# Mutations in an antibody Fv modelled against bacterial Hsp90

The surface this antibody Fv covers on bacterial heat-shock protein Hsp90 is mostly helical, with acidic and basic side chains set among hydrophobic patches. All structures and binding outcomes here are computed, and none has been checked by experiment.

Target sequence: MKEITQIVQEMISAHSCYQGLKDAGQAYLDSIGTDMEKQAAKKLIEVTEDSVQSIDEVLEFFQSERGKQVFGEETAANLTKQAKEVKAKDGKYCFCPACTAGVELLKRKAEIL

Starting Fv: VH: EVQLVQSGAEVKKPGSSVKVSCKASGGTFSYRKYSWVRQAPGQGLEWMGVINPYRGTTNYAQKFQGRVTITADESTSTAYMELSSLRSEDTAVYYCAREKKSFLGISFDYWGQGTLVTVSS VL: NFMLTQPHSVSESPGKTVTISCTRSSGSIRSSSVQWYQQRPGSAPTTVIYEDPQRFSGVPDRFSGSIDSSSNSASLTISGLKTEDEADYYCQSYDNSLGTWVFGGGTKLTVL

The two are predicted to dock like this:
């Protein structure tokens, strides 16, 4: 089982991670062992909740003209297939590295709040 | 729920300045960007500028360069927009808006209720 | 720097479908995501569509957004029109070179 700090590091190190989430995650990591730790954790969780993408959102994006432009038609089709597989297995969230780590953090939020 | 609550309506004389506040509640203020958008009577929406409070950075529409100053106070969860050298054409409703963040892109997710600023002699 | 052009007004009967266009004047519509905002009279705008096809939380699936690279435009489509849909609608996109947001001129939707 990964340490919470490792999960946060993985999330904020992902290429696709929003700068605000990177900042919130780094601020949390820097706060560990200080009297600001709980406050920083609360802020990190709130930003993470706003940032993770649902599987339905990304499925719709991969099928869109924007998605085809960003990834190319062949890659967008492959990502669409992957998203449908995740949804078929009752997965609720995007499978990108940032979202995967973010979802894991949210499942364990009680450990740092 | 997230709310953006703005300061009340103001009546100003030409040549003066106005400072409108936008307080975030029901969610975190930190690590978000806040934009200001205005709407003259009967007209469309016009973007004025944005602030990143954590980084302390701003960017303004060219039209407002030199007249607008956007600031933020993290301790009170409040963003401010100050517009100087007011003219009658600056009569408008001024809105603040919070940027929605996802890895796919950015948009505005919450809007303040608006602040009417009337500039008349 | 670019403009987003919308029709000044559109009208349609309840139960029907309307499409509101948003045409980008220079550079590609694909360069940045397109958002749509609804503004009822006397109220602040609210987000209905973001990141091209995405519906904001609570927005019914009869609202849909799309882009068309060949016409360099985005569209908001509202099916099954209801009288409560009567509002002004604004498209918006981001100018990556300037770091600024651009709004379309707005479209008044009348439901007759």
């Amino acid at each position: 089982m990964k340490e919470i700090t490792q999960i946060v590091q993985e999330m904020i190190s992902a290429h696709s991670c929003y700068q605000g989430l990177k900042d919130a995650g780094q601020a949390y990591l820097d706060s560990i062992g200080t009297d600001m730790e709980k406050q920083a954790a609360k802020k990190l969780i709130e930003v993470t909740e706003d940032s993770v993408q649902s599987i339905d959102e990304v499925l719709e994006f991969f099928q869109s003209e924007r998605g085809k432009q960003v990834f190319g038609e062949e890659t967008a089709a492959n990502l669409t297939k992957q998203a449908k597989e995740v949804k078929a297995k009752d997965g609720k969230y995007c499978f990108c590295p940032a979202c995967t780590a973010g979802v894991e953090l949210l499942k364990r939020k009680a450990e740092i709040l | 729920e997230v709310q953006l609550v703005q300061s009340g309506a103001e009546v100003k004389k030409p040549g003066s300045s106005v400072k409108v506040s936008c307080k975030a509640s029901g969610g975190t203020f930190s690590y978000r960007k806040y934009s200001w958008v205005r709407q003259a009577p009967g007209q469309g929406l016009e973007w004025m500028g944005v602030i990143n409070p954590y980084r302390g950075t701003t960017n303004y529409a060219q039209k407002f360069q030199g007249r607008v100053t956007i600031t933020a106070d993290e301790s009170t969860s409040t963003a401010y927009m100050e517009l100087s050298s007011l003219r009658s054409e600056d009569t408008a409703v001024y809105y603040c808006a919070r940027e929605k963040k996802s890895f796919l892109g950015i948009s505005f997710d919450y809007w303040g209720q608006g602040t009417l600023v009337t500039v008349s002699s | 720097n670019f403009m987003l052009t919308q029709p000044h007004s559109v009208s349609e009967s309840p139960g029907k479908t309307v499409t509101i266009s948003c045409t980008r004047s220079s550079g590609s519509i694909r360069s940045s995501s397109v958002q749509w905002y609804q503004q009822r009279p006397g109220s602040a705008p609210t987000t209905v569509i973001y990141e091209d096809p995405q519906r904001f939380s609570g927005v019914p699936d009869r609202f849909s957004g799309s882009i068309d690279s060949s016409s360099n435009s985005a569209s908001l489509t509202i099916s099954g029109l209801k009288t409560e849909d009567e509002a002004d609608y604004y498209c918006q996109s981001y100018d990556n070179s300037l770091g600024t947001w651009v709004f379309g001129g707005g479209t008044k939707l009348t439901v007759l």

Numbering is sequential along each chain. Heavy-chain and light-chain residues belong to the antibody. Each trial is compared with the parent sequence, the best design up to that point.

## Trial 1: heavy-chain R32E and R55A

What happens when two arginines become glutamate and alanine?

Prediction: R32E with R55A is predicted to bind far more weakly. Heavy-chain R32 in CDR-H1 and R55 in CDR-H2 form salt bridges with target D50 and D23, respectively, and the variant cannot be placed reliably. Losing both positive charges probably hurts, though their effects are not separated.

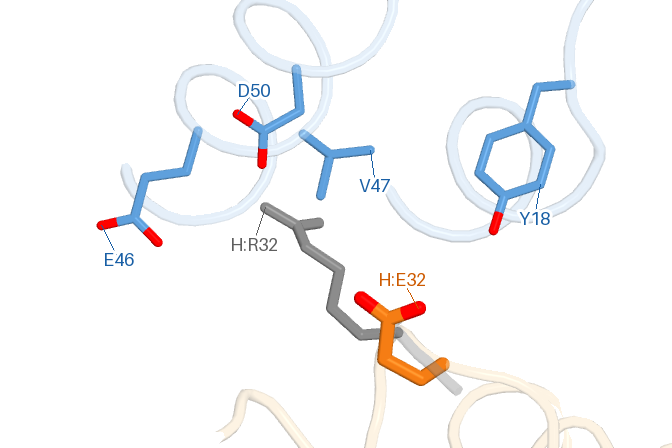
Heavy-chain R32E near target E46 and D50, with the old side chain gray, the new one orange and target residues blue. Only one of the repeated predictions is pictured each time, with dashes for its possible hydrogen bonds; the discussion ignores those that don't recur across predictions.

## Trial 2: heavy-chain R32Q

How does a neutral amide fare here?

Prediction: R32Q is disfavored by the calculation. No dependable binding arrangement emerges. Glutamine can form hydrogen bonds but no salt bridge, suggesting that target D50 prefers a positive partner.

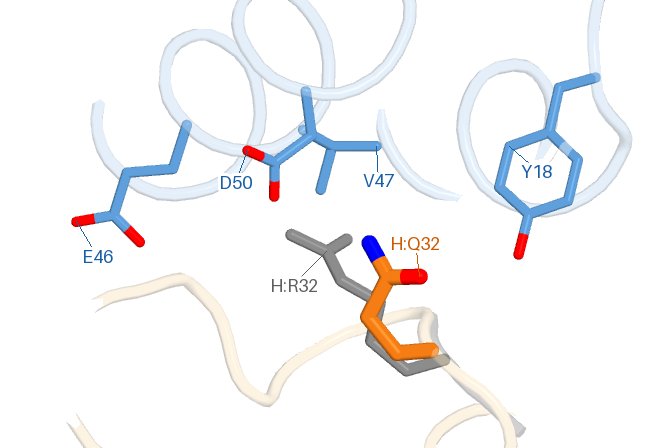
Heavy-chain R32Q beside target Y18, E46, V47 and D50.

## Trial 3: light-chain R30T

What does threonine do in CDR-L1?

Prediction: R30T leaves predicted binding about the same and is not kept. Light-chain R30 makes backbone hydrogen bonds to target R66 and Q69, whereas threonine rests against both. Hydrogen bonds gained elsewhere may offset those lost.

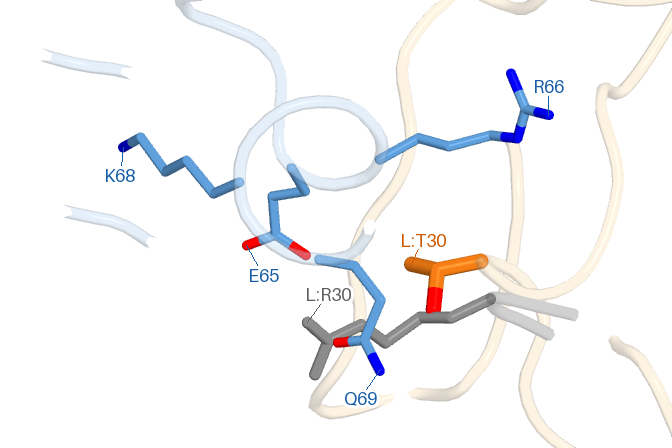
Light-chain R30T beside target E65, R66, K68 and Q69.

## Trial 4: light-chain P53S

What follows when serine replaces a CDR-L2 proline?

Prediction: P53S is predicted to improve binding and enters the parent sequence. Proline lies against target E60 and S64, which serine only grazes, so direct contact does not explain the gain. A freer backbone may help neighboring light-chain Q54, which now meets target F61.

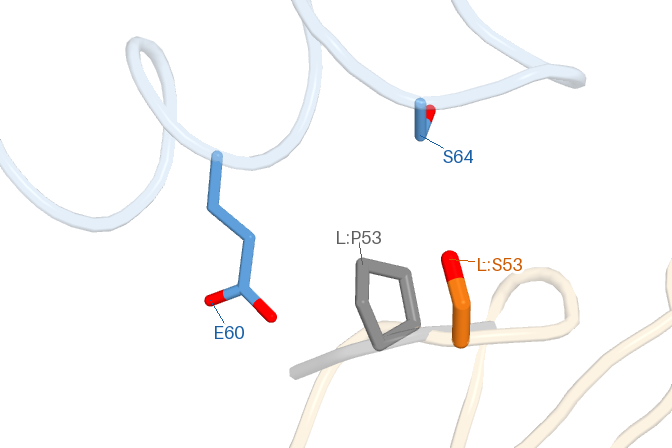
Light-chain P53S beside target E60 and S64.

## Trial 5: heavy-chain T28V

Does swapping a hydroxyl for a methyl matter in CDR-H1?

Prediction: T28V makes little difference to computed binding, and threonine stays. Both residues touch target K43 and E46. The similarly shaped valine adds target V47 but loses a backbone hydrogen bond to E46, plausibly an even trade.

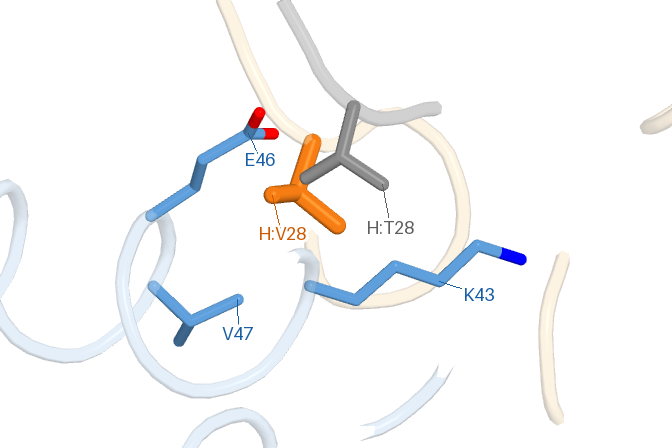
Heavy-chain T28V beside target K43, E46 and V47.

## Trial 6: heavy-chain L104M

How does methionine compare with leucine in CDR-H3?

Prediction: The L104M variant is predicted to bind more tightly and becomes the parent sequence. Leucine contacts target Q53, E57 and F61, while methionine reaches target V70. Its flexible, unbranched side chain may fit this partly hydrophobic surface more easily.

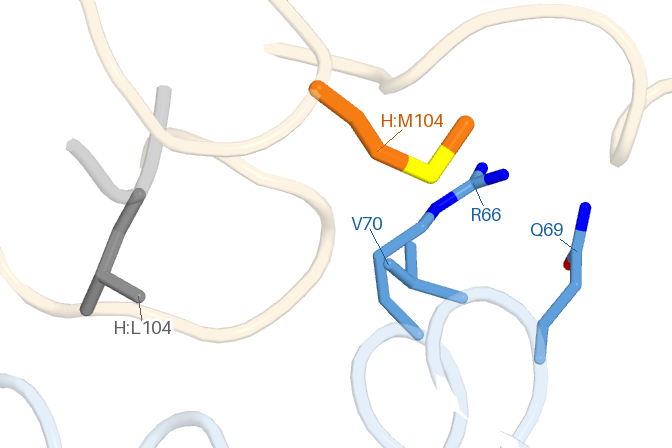
Heavy-chain L104M near target R66, Q69 and V70, with the old binder laid onto the new pose.

## Trial 7: heavy-chain M104W and light-chain Q54H

What do aromatic rings do in CDR-H3 and CDR-L2?

Prediction: The calculation strongly disfavors M104W with Q54H. Tryptophan exchanges target V70 for F61 and F71. Histidine hydrogen-bonds to target E60, giving up glutamine's bond to the backbone of target E57. Light-chain R55 also loses its salt bridge with target E60.

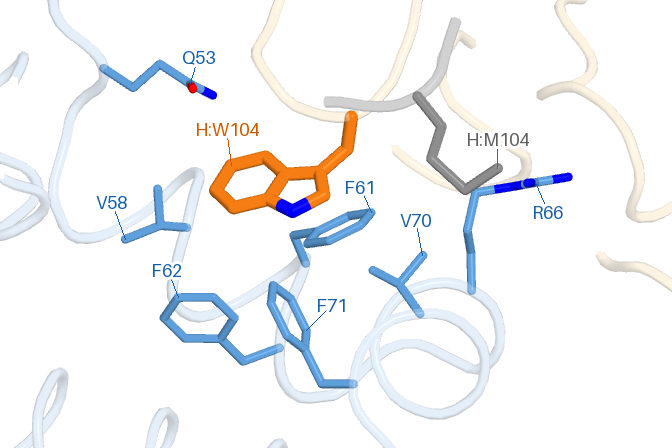
Heavy-chain M104W among target F61, F62, V70 and F71.

## Trial 8: heavy-chain M104W

What does tryptophan do alone?

Prediction: M104W is predicted to impair binding. The ring again meets target F61 and F71, while light-chain E51 loses contact with F61, perhaps through crowding. The milder setback suggests that light-chain Q54H adds a cost in the paired trial.

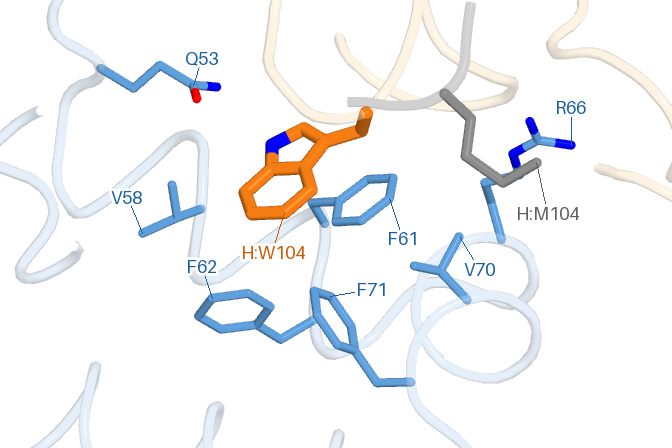
Heavy-chain M104W near target V58, F61, V70 and F71.

## Trial 9: heavy-chain R32Y

How does tyrosine compare with the CDR-H1 arginine?

Prediction: With R32Y, the Fv is predicted to bind much more weakly. Arginine hydrogen-bonds to target Y18 and pairs with target D50; the variant's position is uncertain. As with glutamate and glutamine, the missing positive charge is a likely cause.

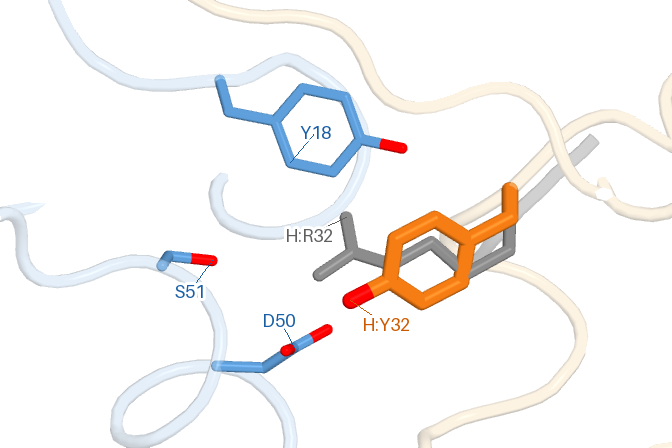
Heavy-chain R32Y near target Y18, D50 and S51, with the variant laid onto the parent's pose.

## Trial 10: heavy-chain R32Y and M104L

What if that tyrosine accompanies a return to leucine?

Prediction: R32Y with M104L is heavily disfavored by the calculation. No trustworthy complex shows what replaces arginine's bridge to target D50 or methionine's contact with target V70. The result agrees with the separate comparisons at both positions.

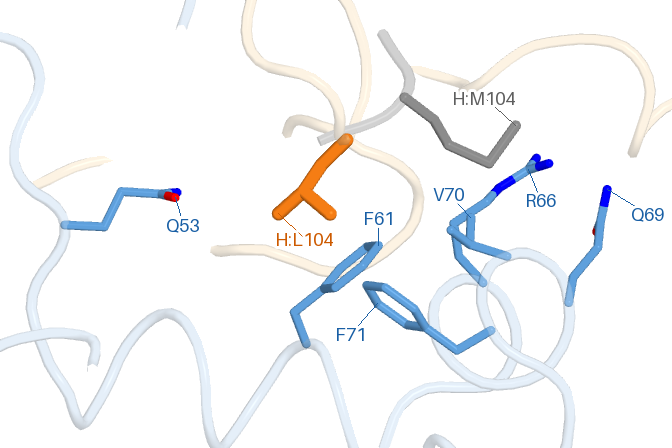
Heavy-chain M104L near target F61, V70 and F71, with the variant laid onto the parent's pose.

## Trial 11: heavy-chain Y54F and light-chain S53R

What comes of removing a CDR-H2 hydroxyl while adding a CDR-L2 charge?

Prediction: Y54F with S53R is predicted to impair binding severely. Phenylalanine keeps tyrosine's contact with target D23, and arginine leans on target E60, which serine only brushes. Light-chain R30 loses its backbone hydrogen bonds to target R66 and Q69. Arginine's bulk may shift the light chain, but neither mutation is tested alone.

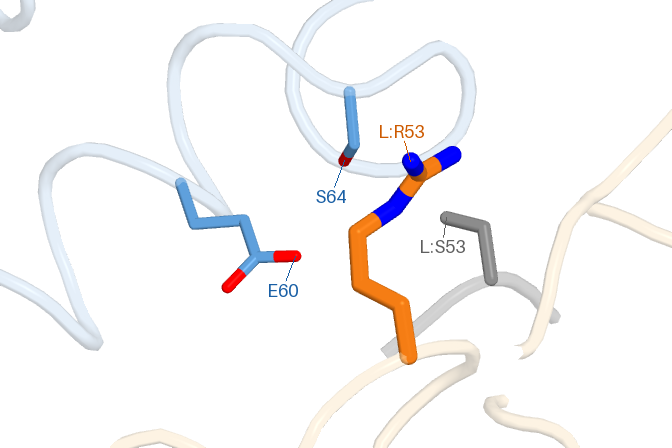
Light-chain S53R beside target E60 and S64.

## Trial 12: light-chain S33D and D52L

What happens when an aspartate moves from CDR-L2 to CDR-L1?

Prediction: The S33D and D52L variant is predicted to bind far more weakly. Light-chain D52 forms a salt bridge with target R66, which light-chain S33 scarcely reaches. The variant finds no convincing placement, suggesting that the new aspartate cannot stand in for the old.

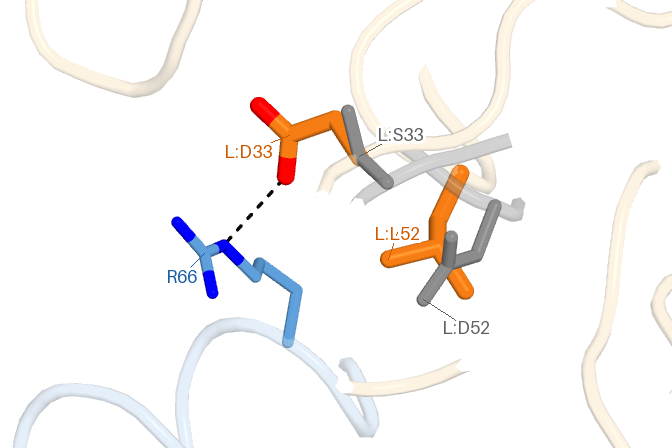
Light-chain D52L and S33D beside target R66.

## Trial 13: heavy-chain G27N and Y31F

How does CDR-H1 respond to gaining an amide and losing a hydroxyl?

Prediction: G27N with Y31F is strongly favored by the calculation, and both join the parent sequence. Glycine hardly meets target E46, whereas asparagine hydrogen-bonds to it and lies against target K42 and K43. Phenylalanine loses a backbone hydrogen bond to target Y18 but keeps target G20, D23, A24, K43 and V47 and adds A27. Added polar contacts and a more hydrophobic ring may both help; their shares are unknown.

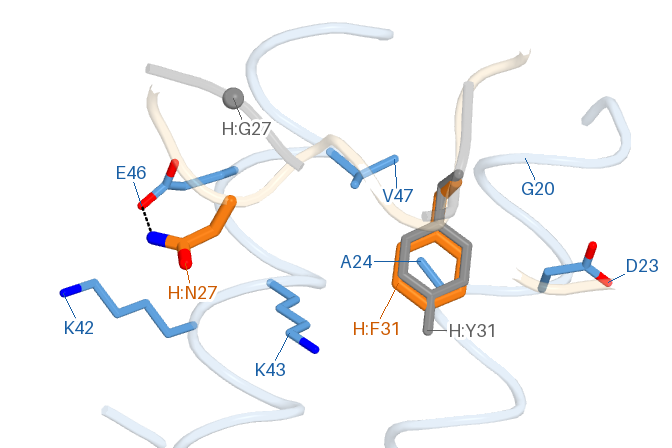
Heavy-chain Y31F and G27N among target G20, D23, A24, K42, K43, E46 and V47.

## Trial 14: heavy-chain K101I and light-chain R55N

What if basic residues in CDR-H3 and CDR-L2 become neutral?

Prediction: K101I with R55N is predicted to impair binding greatly. Isoleucine retains lysine's contact with target Y18 and adds target S51. Asparagine makes no lasting contact where arginine pairs with target E60. That lost salt bridge is a plausible cause, although either mutation could contribute.

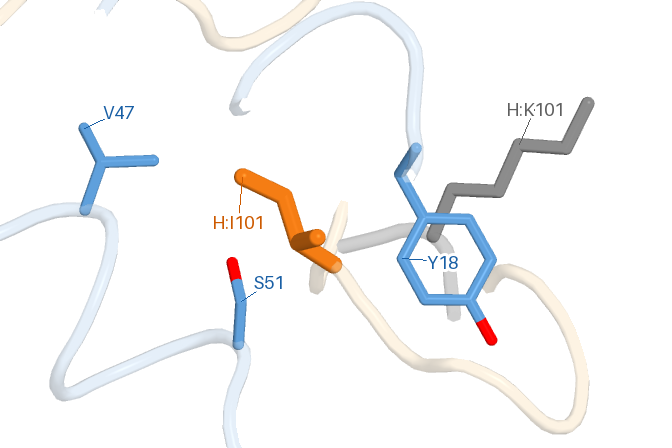
Heavy-chain K101I beside target Y18, V47 and S51.

## What does this target want from a binder?

The best design carries light-chain P53S and heavy-chain G27N, Y31F and L104M. It is predicted to bind far more tightly than the start, with a confidently modelled interface.

Final Fv: VH: EVQLVQSGAEVKKPGSSVKVSCKASGNTFSFRKYSWVRQAPGQGLEWMGVINPYRGTTNYAQKFQGRVTITADESTSTAYMELSSLRSEDTAVYYCAREKKSFMGISFDYWGQGTLVTVSS VL: NFMLTQPHSVSESPGKTVTISCTRSSGSIRSSSVQWYQQRPGSAPTTVIYEDSQRFSGVPDRFSGSIDSSSNSASLTISGLKTEDEADYYCQSYDNSLGTWVFGGGTKLTVL

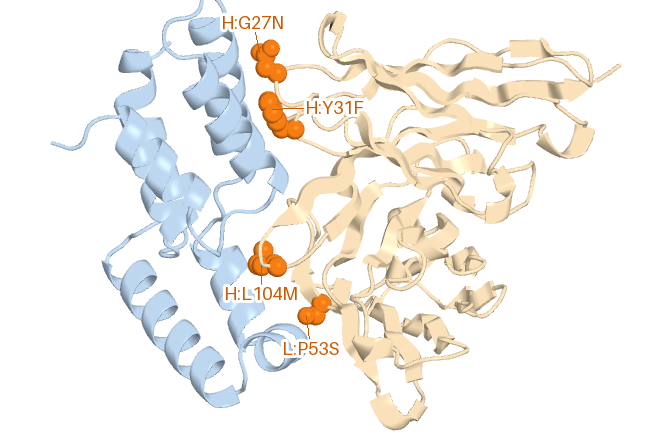
The final complex, with the target pale blue, the binder pale orange and side chains that differ from the start as orange spheres.

The predictions favor complementary charges. Heavy-chain R32 and R98 face target D50, heavy-chain R55 faces target D23, light-chain R55 meets target E60, and light-chain D52 meets target R66. Of these, only R32 is tested alone.

They also favor hydrophobic packing: heavy-chain F31 near target A24 and V47, heavy-chain F103 among target aromatic rings, and flexible heavy-chain M104, which in the final model contacts target E57, V58 and F61. Polar heavy-chain N27, favored together with F31, bonds to target E46, and a small serine suits light-chain position 53.

The calculations argue against glutamate, glutamine or tyrosine at heavy-chain position 32, bulky tryptophan at heavy-chain position 104, and combinations that break the salt bridges.